# Side-chain replacements in a nanobody designed against Fimbrin-3

The target was a calponin-homology domain of Arabidopsis thaliana Fimbrin-3: CRDERCYRLWINSLGIESYVNNVFEDVRNGWILLEVVDKVYPGSVNWKQASKPPIKMPFRKVENCNQVVKIGKEMRFSLVNVAGNDIVQGNKKLILGFLWQLMRTHM

The starting binder was a nanobody: EVQLLESGGGEVQPGGSLRLSCAASGFTFSDYPMSWYRQAPGKQREWVSIIYSTGGIRYAESVKGRFTISRDNAKNTLYLQMSSLRAEDTAVYYCARASRIPREPRPEDFDYWGQGTLVTVKP

The site combined a target loop, including Tyr41, Pro42, Gly43, Ser44 and Asn46, with a helix bearing Gln67, Lys70, Ile71, Glu74 and Met75. The binder met it with its three complementarity-determining regions, CDR1, CDR2 and CDR3. Residues are numbered sequentially along each chain, without an antibody numbering scheme.

Every structure and every effect on binding described here came from computation rather than experiment. Each trial made replacements in the best binder so far, called the parent sequence.

## Trial 1: Tyr52Asp + Pro102Trp

Tyr52 in CDR2 lay against target Gly43 and Ser44, while Pro102 in CDR3 grazed target Tyr41. With both replaced, predicted affinity fell below that of the parent sequence. The variant could not be placed reliably on the target, and either replacement may have been responsible.

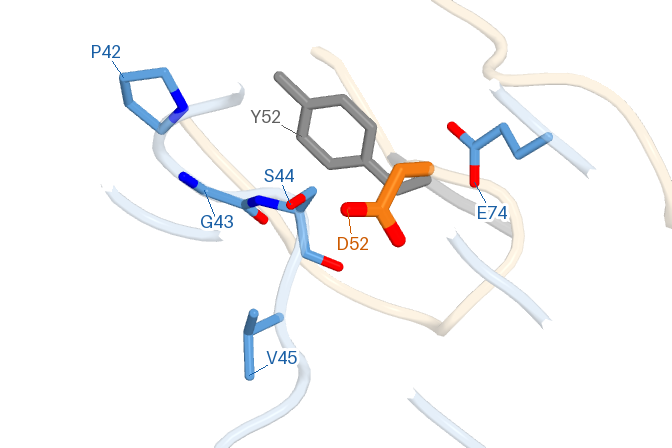
Tyr52Asp laid onto the parent's pose, with the old side chain gray, the new one orange, and target Pro42, Gly43, Ser44, Val45 and Glu74 blue. In every panel, a dashed line is a polar contact in that particular model; the text follows the consensus of the predictions, so the two can differ.

## Trial 2: Ile101Trp

Ile101 in CDR3 rested against target Tyr41 and Glu74, and its backbone hydrogen-bonded to Tyr41. The computed effect of tryptophan on binding was negative. No dependable binding geometry emerged, perhaps because the indole ring was too bulky for the space between loop and helix.

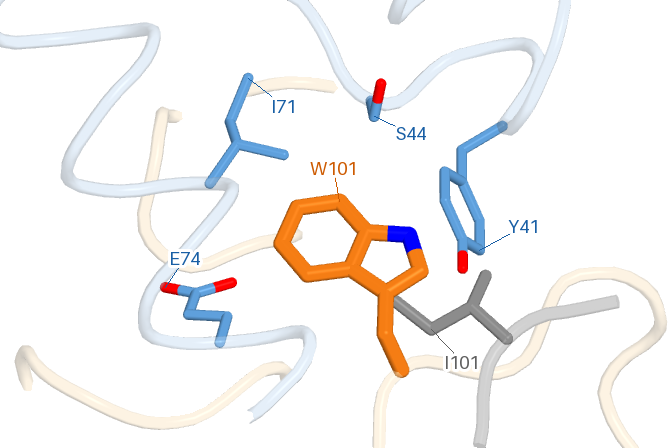
Ile101Trp with target Tyr41, Ser44, Ile71 and Glu74.

## Trial 3: Ile101Met

The same isoleucine, beside target Tyr41 and Glu74, was exchanged for methionine. Carrying this replacement, the binder was impaired in predicted binding, and its placement was uncertain. Methionine is also hydrophobic but is unbranched and flexible, which suggested that shape mattered here.

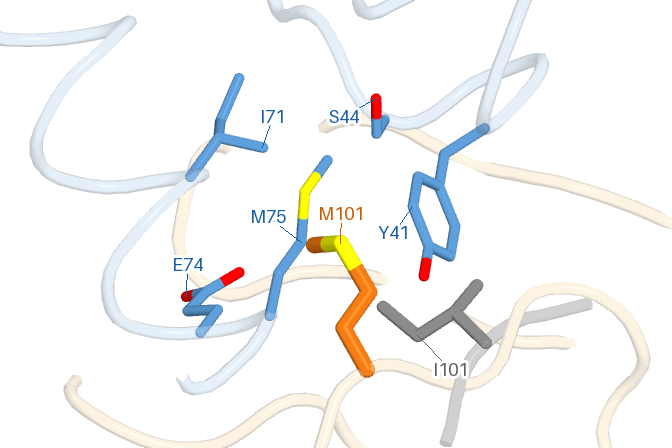
Ile101Met with target Tyr41, Ser44, Ile71, Glu74 and Met75.

## Trial 4: Ser53Ile

Ser53 in CDR2 hydrogen-bonded to target Glu74 through both backbone and side chain. Isoleucine appeared to hurt modelled binding and left the complex poorly defined. A likely cause was the loss of a hydroxyl suited to the glutamate's carboxylate.

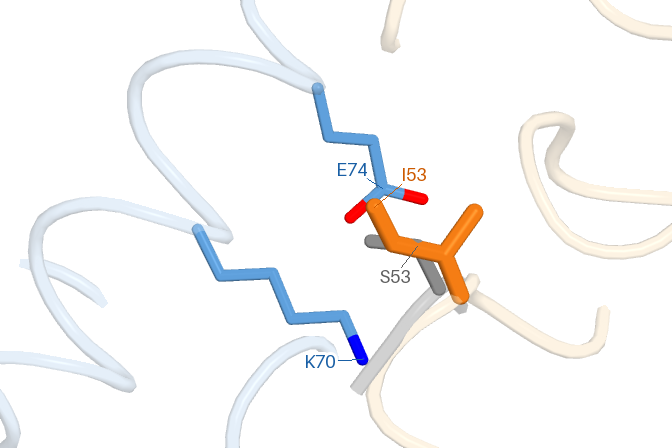
Ser53Ile beside target Lys70 and Glu74.

## Trial 5: Tyr52Lys

Lysine took the place of the tyrosine covering target Gly43 and Ser44. This rendered the binder less potent in predicted binding, with no settled orientation. Glycine leaves the target's backbone exposed, and a flat ring probably covered it better than a flexible, charged chain could.

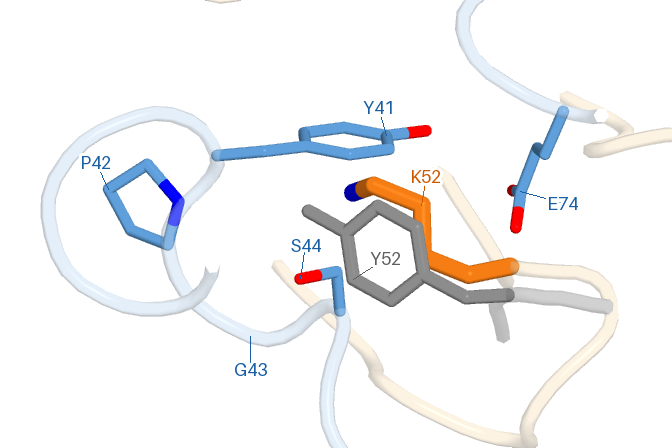
Tyr52Lys with target Tyr41, Pro42, Gly43, Ser44 and Glu74.

## Trial 6: Ile101Phe + Arg103Leu

In CDR3, Ile101 contacted target Tyr41 and Glu74, whereas Arg103 only brushed target Val40, Pro42 and His106. Versus the parent sequence, the double variant was predicted to bind worse. Its contacts were unresolved, and added bulk at 101 could not be separated from lost charge at 103.

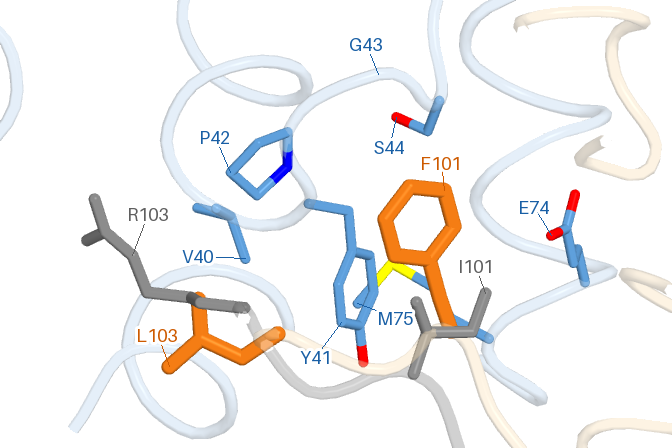
Ile101Phe + Arg103Leu laid onto the parent's pose, with target Val40 through Ser44, Glu74 and Met75.

## Trial 7: Arg58Met

Arg58 in CDR2 leaned on target Pro42 and Gly43. With methionine there, computed affinity was diminished, and no reliable complex was obtained. Methionine keeps much of arginine's nonpolar stalk, so the charged tip may have contributed.

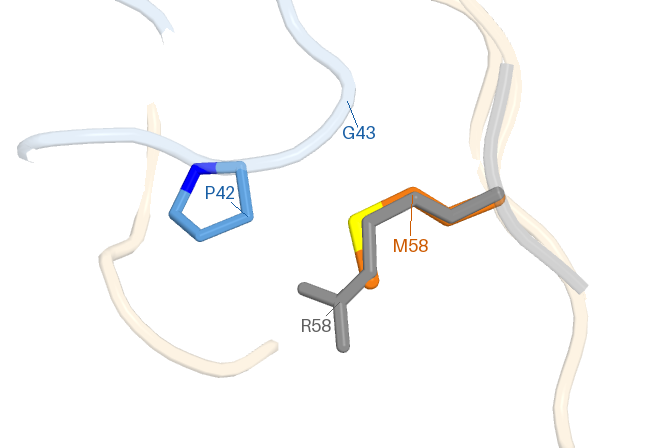
Arg58Met beside target Pro42 and Gly43.

## Trial 8: Pro102Gln

Pro102, in marginal contact with target Tyr41, became glutamine. The predicted effect on binding was negative, and the binder's position became uncertain. So faint an original contact did not explain the loss.

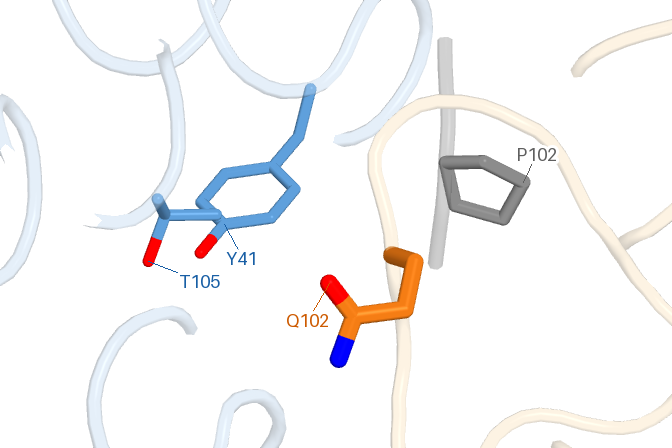
Pro102Gln with target Tyr41 and Thr105.

## Trial 9: Ser53Asp

Aspartate replaced the serine that hydrogen-bonded to target Glu74. Carrying it, the binder was expected to bind less well than the parent sequence. No trustworthy arrangement was found, but exchanging a hydrogen-bond donor for a negative charge beside glutamate plausibly caused repulsion.

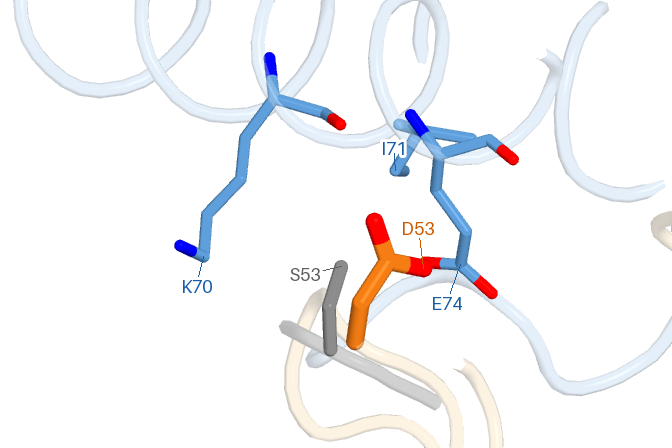
Ser53Asp laid onto the parent's pose, with target Lys70, Ile71 and Glu74.

## Trial 10: Ile57Thr

Ile57 in CDR2 shared a backbone-to-backbone hydrogen bond with target Gly43. Threonine appeared to help predicted binding and was carried into the parent sequence. The backbone bond persisted, and binder Tyr52 gained contact with target Tyr41. Threonine keeps isoleucine's branching but is smaller and more polar, so it may have let CDR2 settle more closely on the target loop.

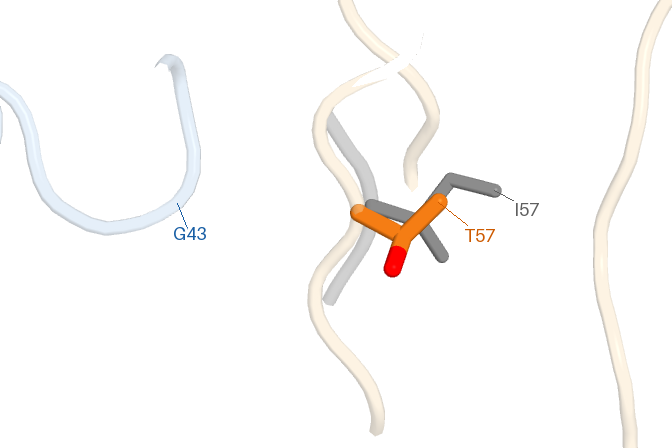
Ile57Thr beside target Gly43.

## Trial 11: Asp109Glu

Asp109 in CDR3, which had no lasting contact with the target, was lengthened to glutamate. Predicted affinity dropped relative to the new parent sequence, and the binding geometry was ill defined. Direct contacts offered no explanation.

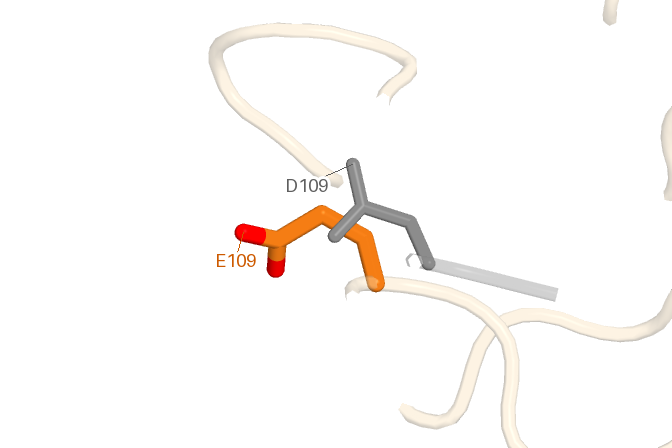
Asp109Glu, with no target residue close enough to draw.

## Trial 12: Pro102Asp

The proline at the edge of target Tyr41 was changed to aspartate. This variant was predicted to bind about as well as the parent sequence, which was kept. Asp102 still only grazed Tyr41. Elsewhere, binder Tyr52, Arg58 and Ile101 lost contact with target Tyr41, Gly43 and Met75, respectively, at no evident cost. Proline therefore seemed dispensable in this parent, although the contacts did not reveal why glutamine had fared worse in the earlier one.

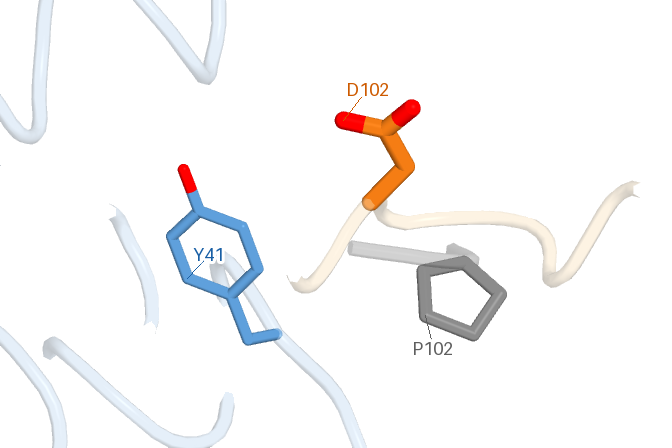
Pro102Asp beside target Tyr41.

## Trial 13: Ile101Leu

Ile101, which now nestled against target Tyr41 and Met75, was replaced by its isomer leucine. The replacement rendered modelled binding weaker and left the contacts undetermined. Because volume and hydrophobicity hardly changed, the position of the branch probably mattered.

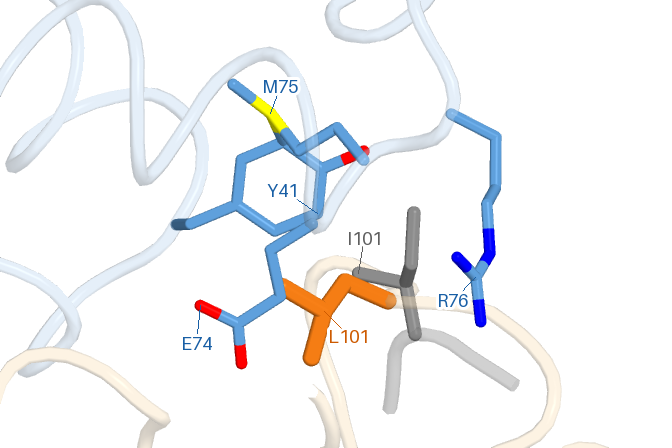
Ile101Leu with target Tyr41, Glu74, Met75 and Arg76.

## Trial 14: Pro105Phe + Asp109Glu

Neither Pro105 nor Asp109 of the binder's CDR3 touched the target consistently. With both replaced, predicted affinity improved greatly, and the pair entered the parent sequence. Neither new residue made a steady target contact, so an indirect effect on CDR3 conformation was possible. Asp109Glu alone had been unfavorable in the same parent, which pointed to Pro105Phe as the difference, but whether phenylalanine needed the glutamate was not tested.

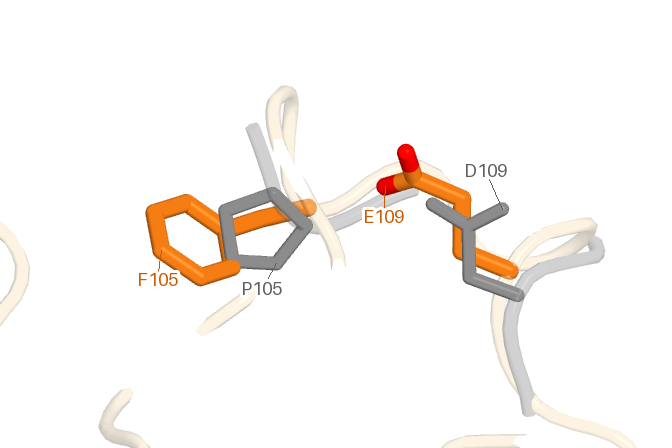
Pro105Phe + Asp109Glu, with no target residue near enough to show.

## Trial 15: Pro33Leu

Pro33 in CDR1 sat against target Glu74. The computed effect of leucine on binding was strongly negative, and no convincing complex formed in the model. The larger side chain may have crowded the glutamate, or CDR1 may have needed proline's rigidity.

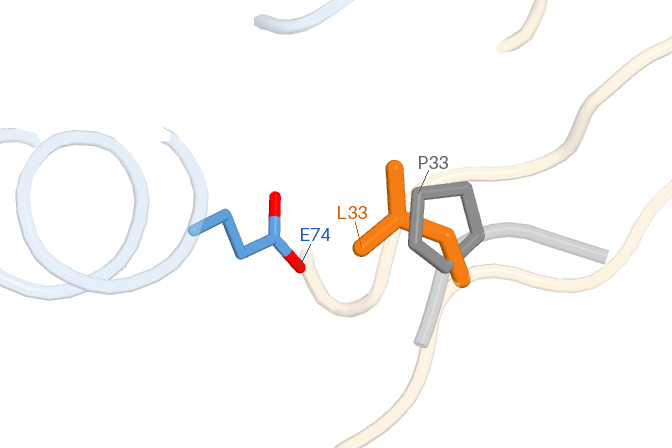
Pro33Leu beside target Glu74.

## Trial 16: Ser53Asn

Ser53, still hydrogen-bonded to target Glu74 by backbone and hydroxyl, became asparagine. Carrying this replacement, the binder was severely impaired in predicted binding and could not be positioned with confidence. Asparagine can also donate hydrogen bonds, so this result, with those for isoleucine and aspartate, suggested a need for serine's small size and particular geometry.

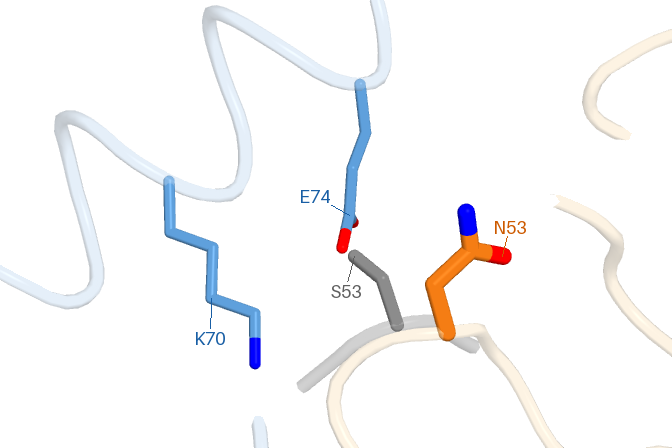
Ser53Asn with target Lys70 and Glu74.

## Trial 17: Arg58Thr + Ile101Val

Binder Arg58 lay on target Pro42 and Gly43, and binder Ile101 on target Tyr41 and Met75. Versus the parent sequence, the double variant was predicted to bind far worse. Yet Thr58 hydrogen-bonded to the backbone of target Pro42, while Val101 touched target Tyr41, Glu74 and Met75 and formed a backbone-to-backbone hydrogen bond with Glu74. These plausible contacts did not account for the loss, which could not be assigned to either replacement.

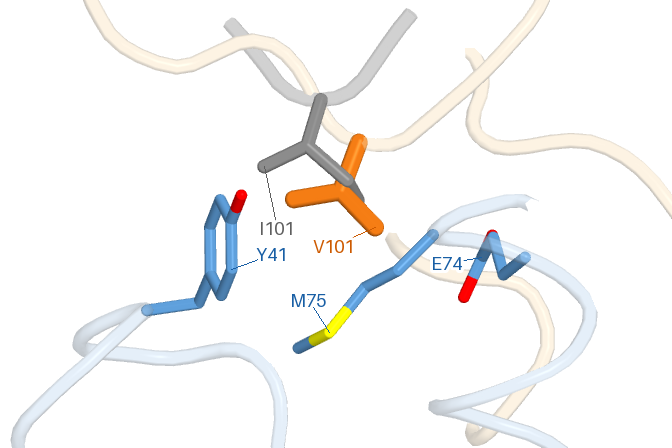
Ile101Val with target Tyr41, Glu74 and Met75.

## Trial 18: Asp31His + Arg58Thr

Asp31 in CDR1 skimmed target Glu74, and binder Arg58 contacted target Pro42 and Gly43. Replacing both appeared to hurt modelled binding badly, leaving no reliable placement. Arg58Thr was common to this trial and the preceding one, which cast suspicion on it, although it was never tried alone.

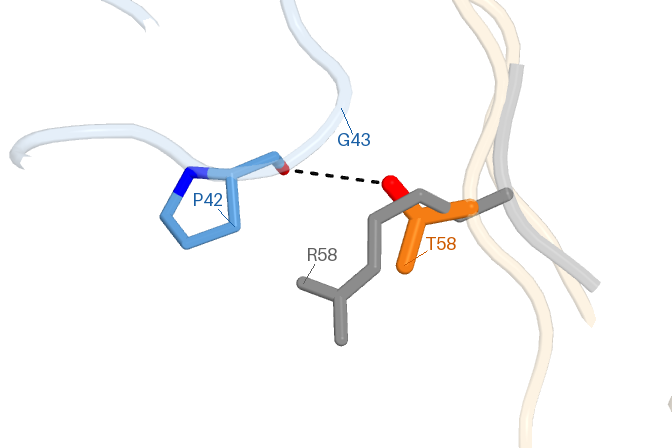
Arg58Thr beside target Pro42 and Gly43.

## Trial 19: Ala98Ser

Ala98, near the base of CDR3, had no persistent target contact. Serine rendered the binder more potent in predicted binding and was retained. Ser98 made no steady contact either, but binder Ser53 gained packing against target Glu74, and binder Ile101 gained contact with target Ile71 and a backbone-to-backbone hydrogen bond with Glu74. Meanwhile, binder Tyr52 lost a hydrogen bond to the backbone of target Pro42, and binder Arg58 lost contact with target Gly43. The added hydroxyl may have shifted the binding loops toward the helix.

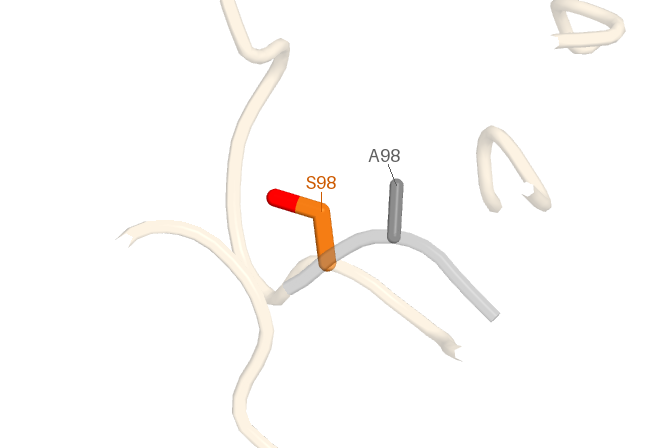
Ala98Ser, with no target residue within drawing range.

## The resulting design: Ile57Thr + Ala98Ser + Pro105Phe + Asp109Glu

The best design overall had this sequence: EVQLLESGGGEVQPGGSLRLSCAASGFTFSDYPMSWYRQAPGKQREWVSIIYSTGGTRYAESVKGRFTISRDNAKNTLYLQMSSLRAEDTAVYYCARSSRIPREFRPEEFDYWGQGTLVTVKP

It was predicted to bind far better than the starting nanobody, and its interface was modelled with confidence.

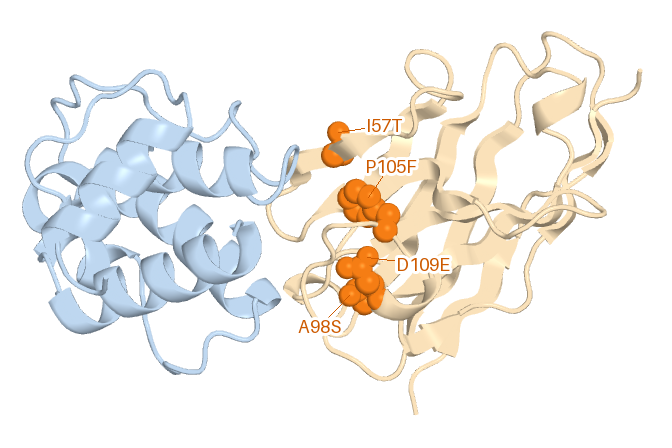
The whole final complex, with the target pale blue, the binder pale orange and the side chains that differ from the start as orange spheres.

## What the target wants from a binder

On the target helix, the predictions favored compact binder residues around Glu74: proline at 33 and a small hydroxyl donor, serine, at 53. At binder position 101 they favored isoleucine, whose branched hydrophobic side chain fitted among target Tyr41, Ile71, Glu74 and Met75. Binder Thr54, which was never varied, bridged the site by hydrogen-bonding to target Ser44 and Asn46 while resting on Gln67, Lys70 and Ile71.

Along the target loop, the favored binder residues were an aromatic tyrosine at 52 over Gly43 and Ser44, threonine at 57 with its backbone bonded to Gly43, and a long arginine at 58 against Pro42. At the margins, binder Tyr32 and Ser99 met target Arg76, and binder Arg103 hydrogen-bonded to the backbones of target Val40 and Thr105, though none of these was tested alone.

The predictions argued against charge at binder position 52, larger or acidic residues at 53, leucine at 33, loss of arginine at 58, and even conservative changes at 101. They favored keeping these contact side chains and adjusting, case by case, positions such as 57, 98 and 105, whose side chains seemed to support the interface indirectly.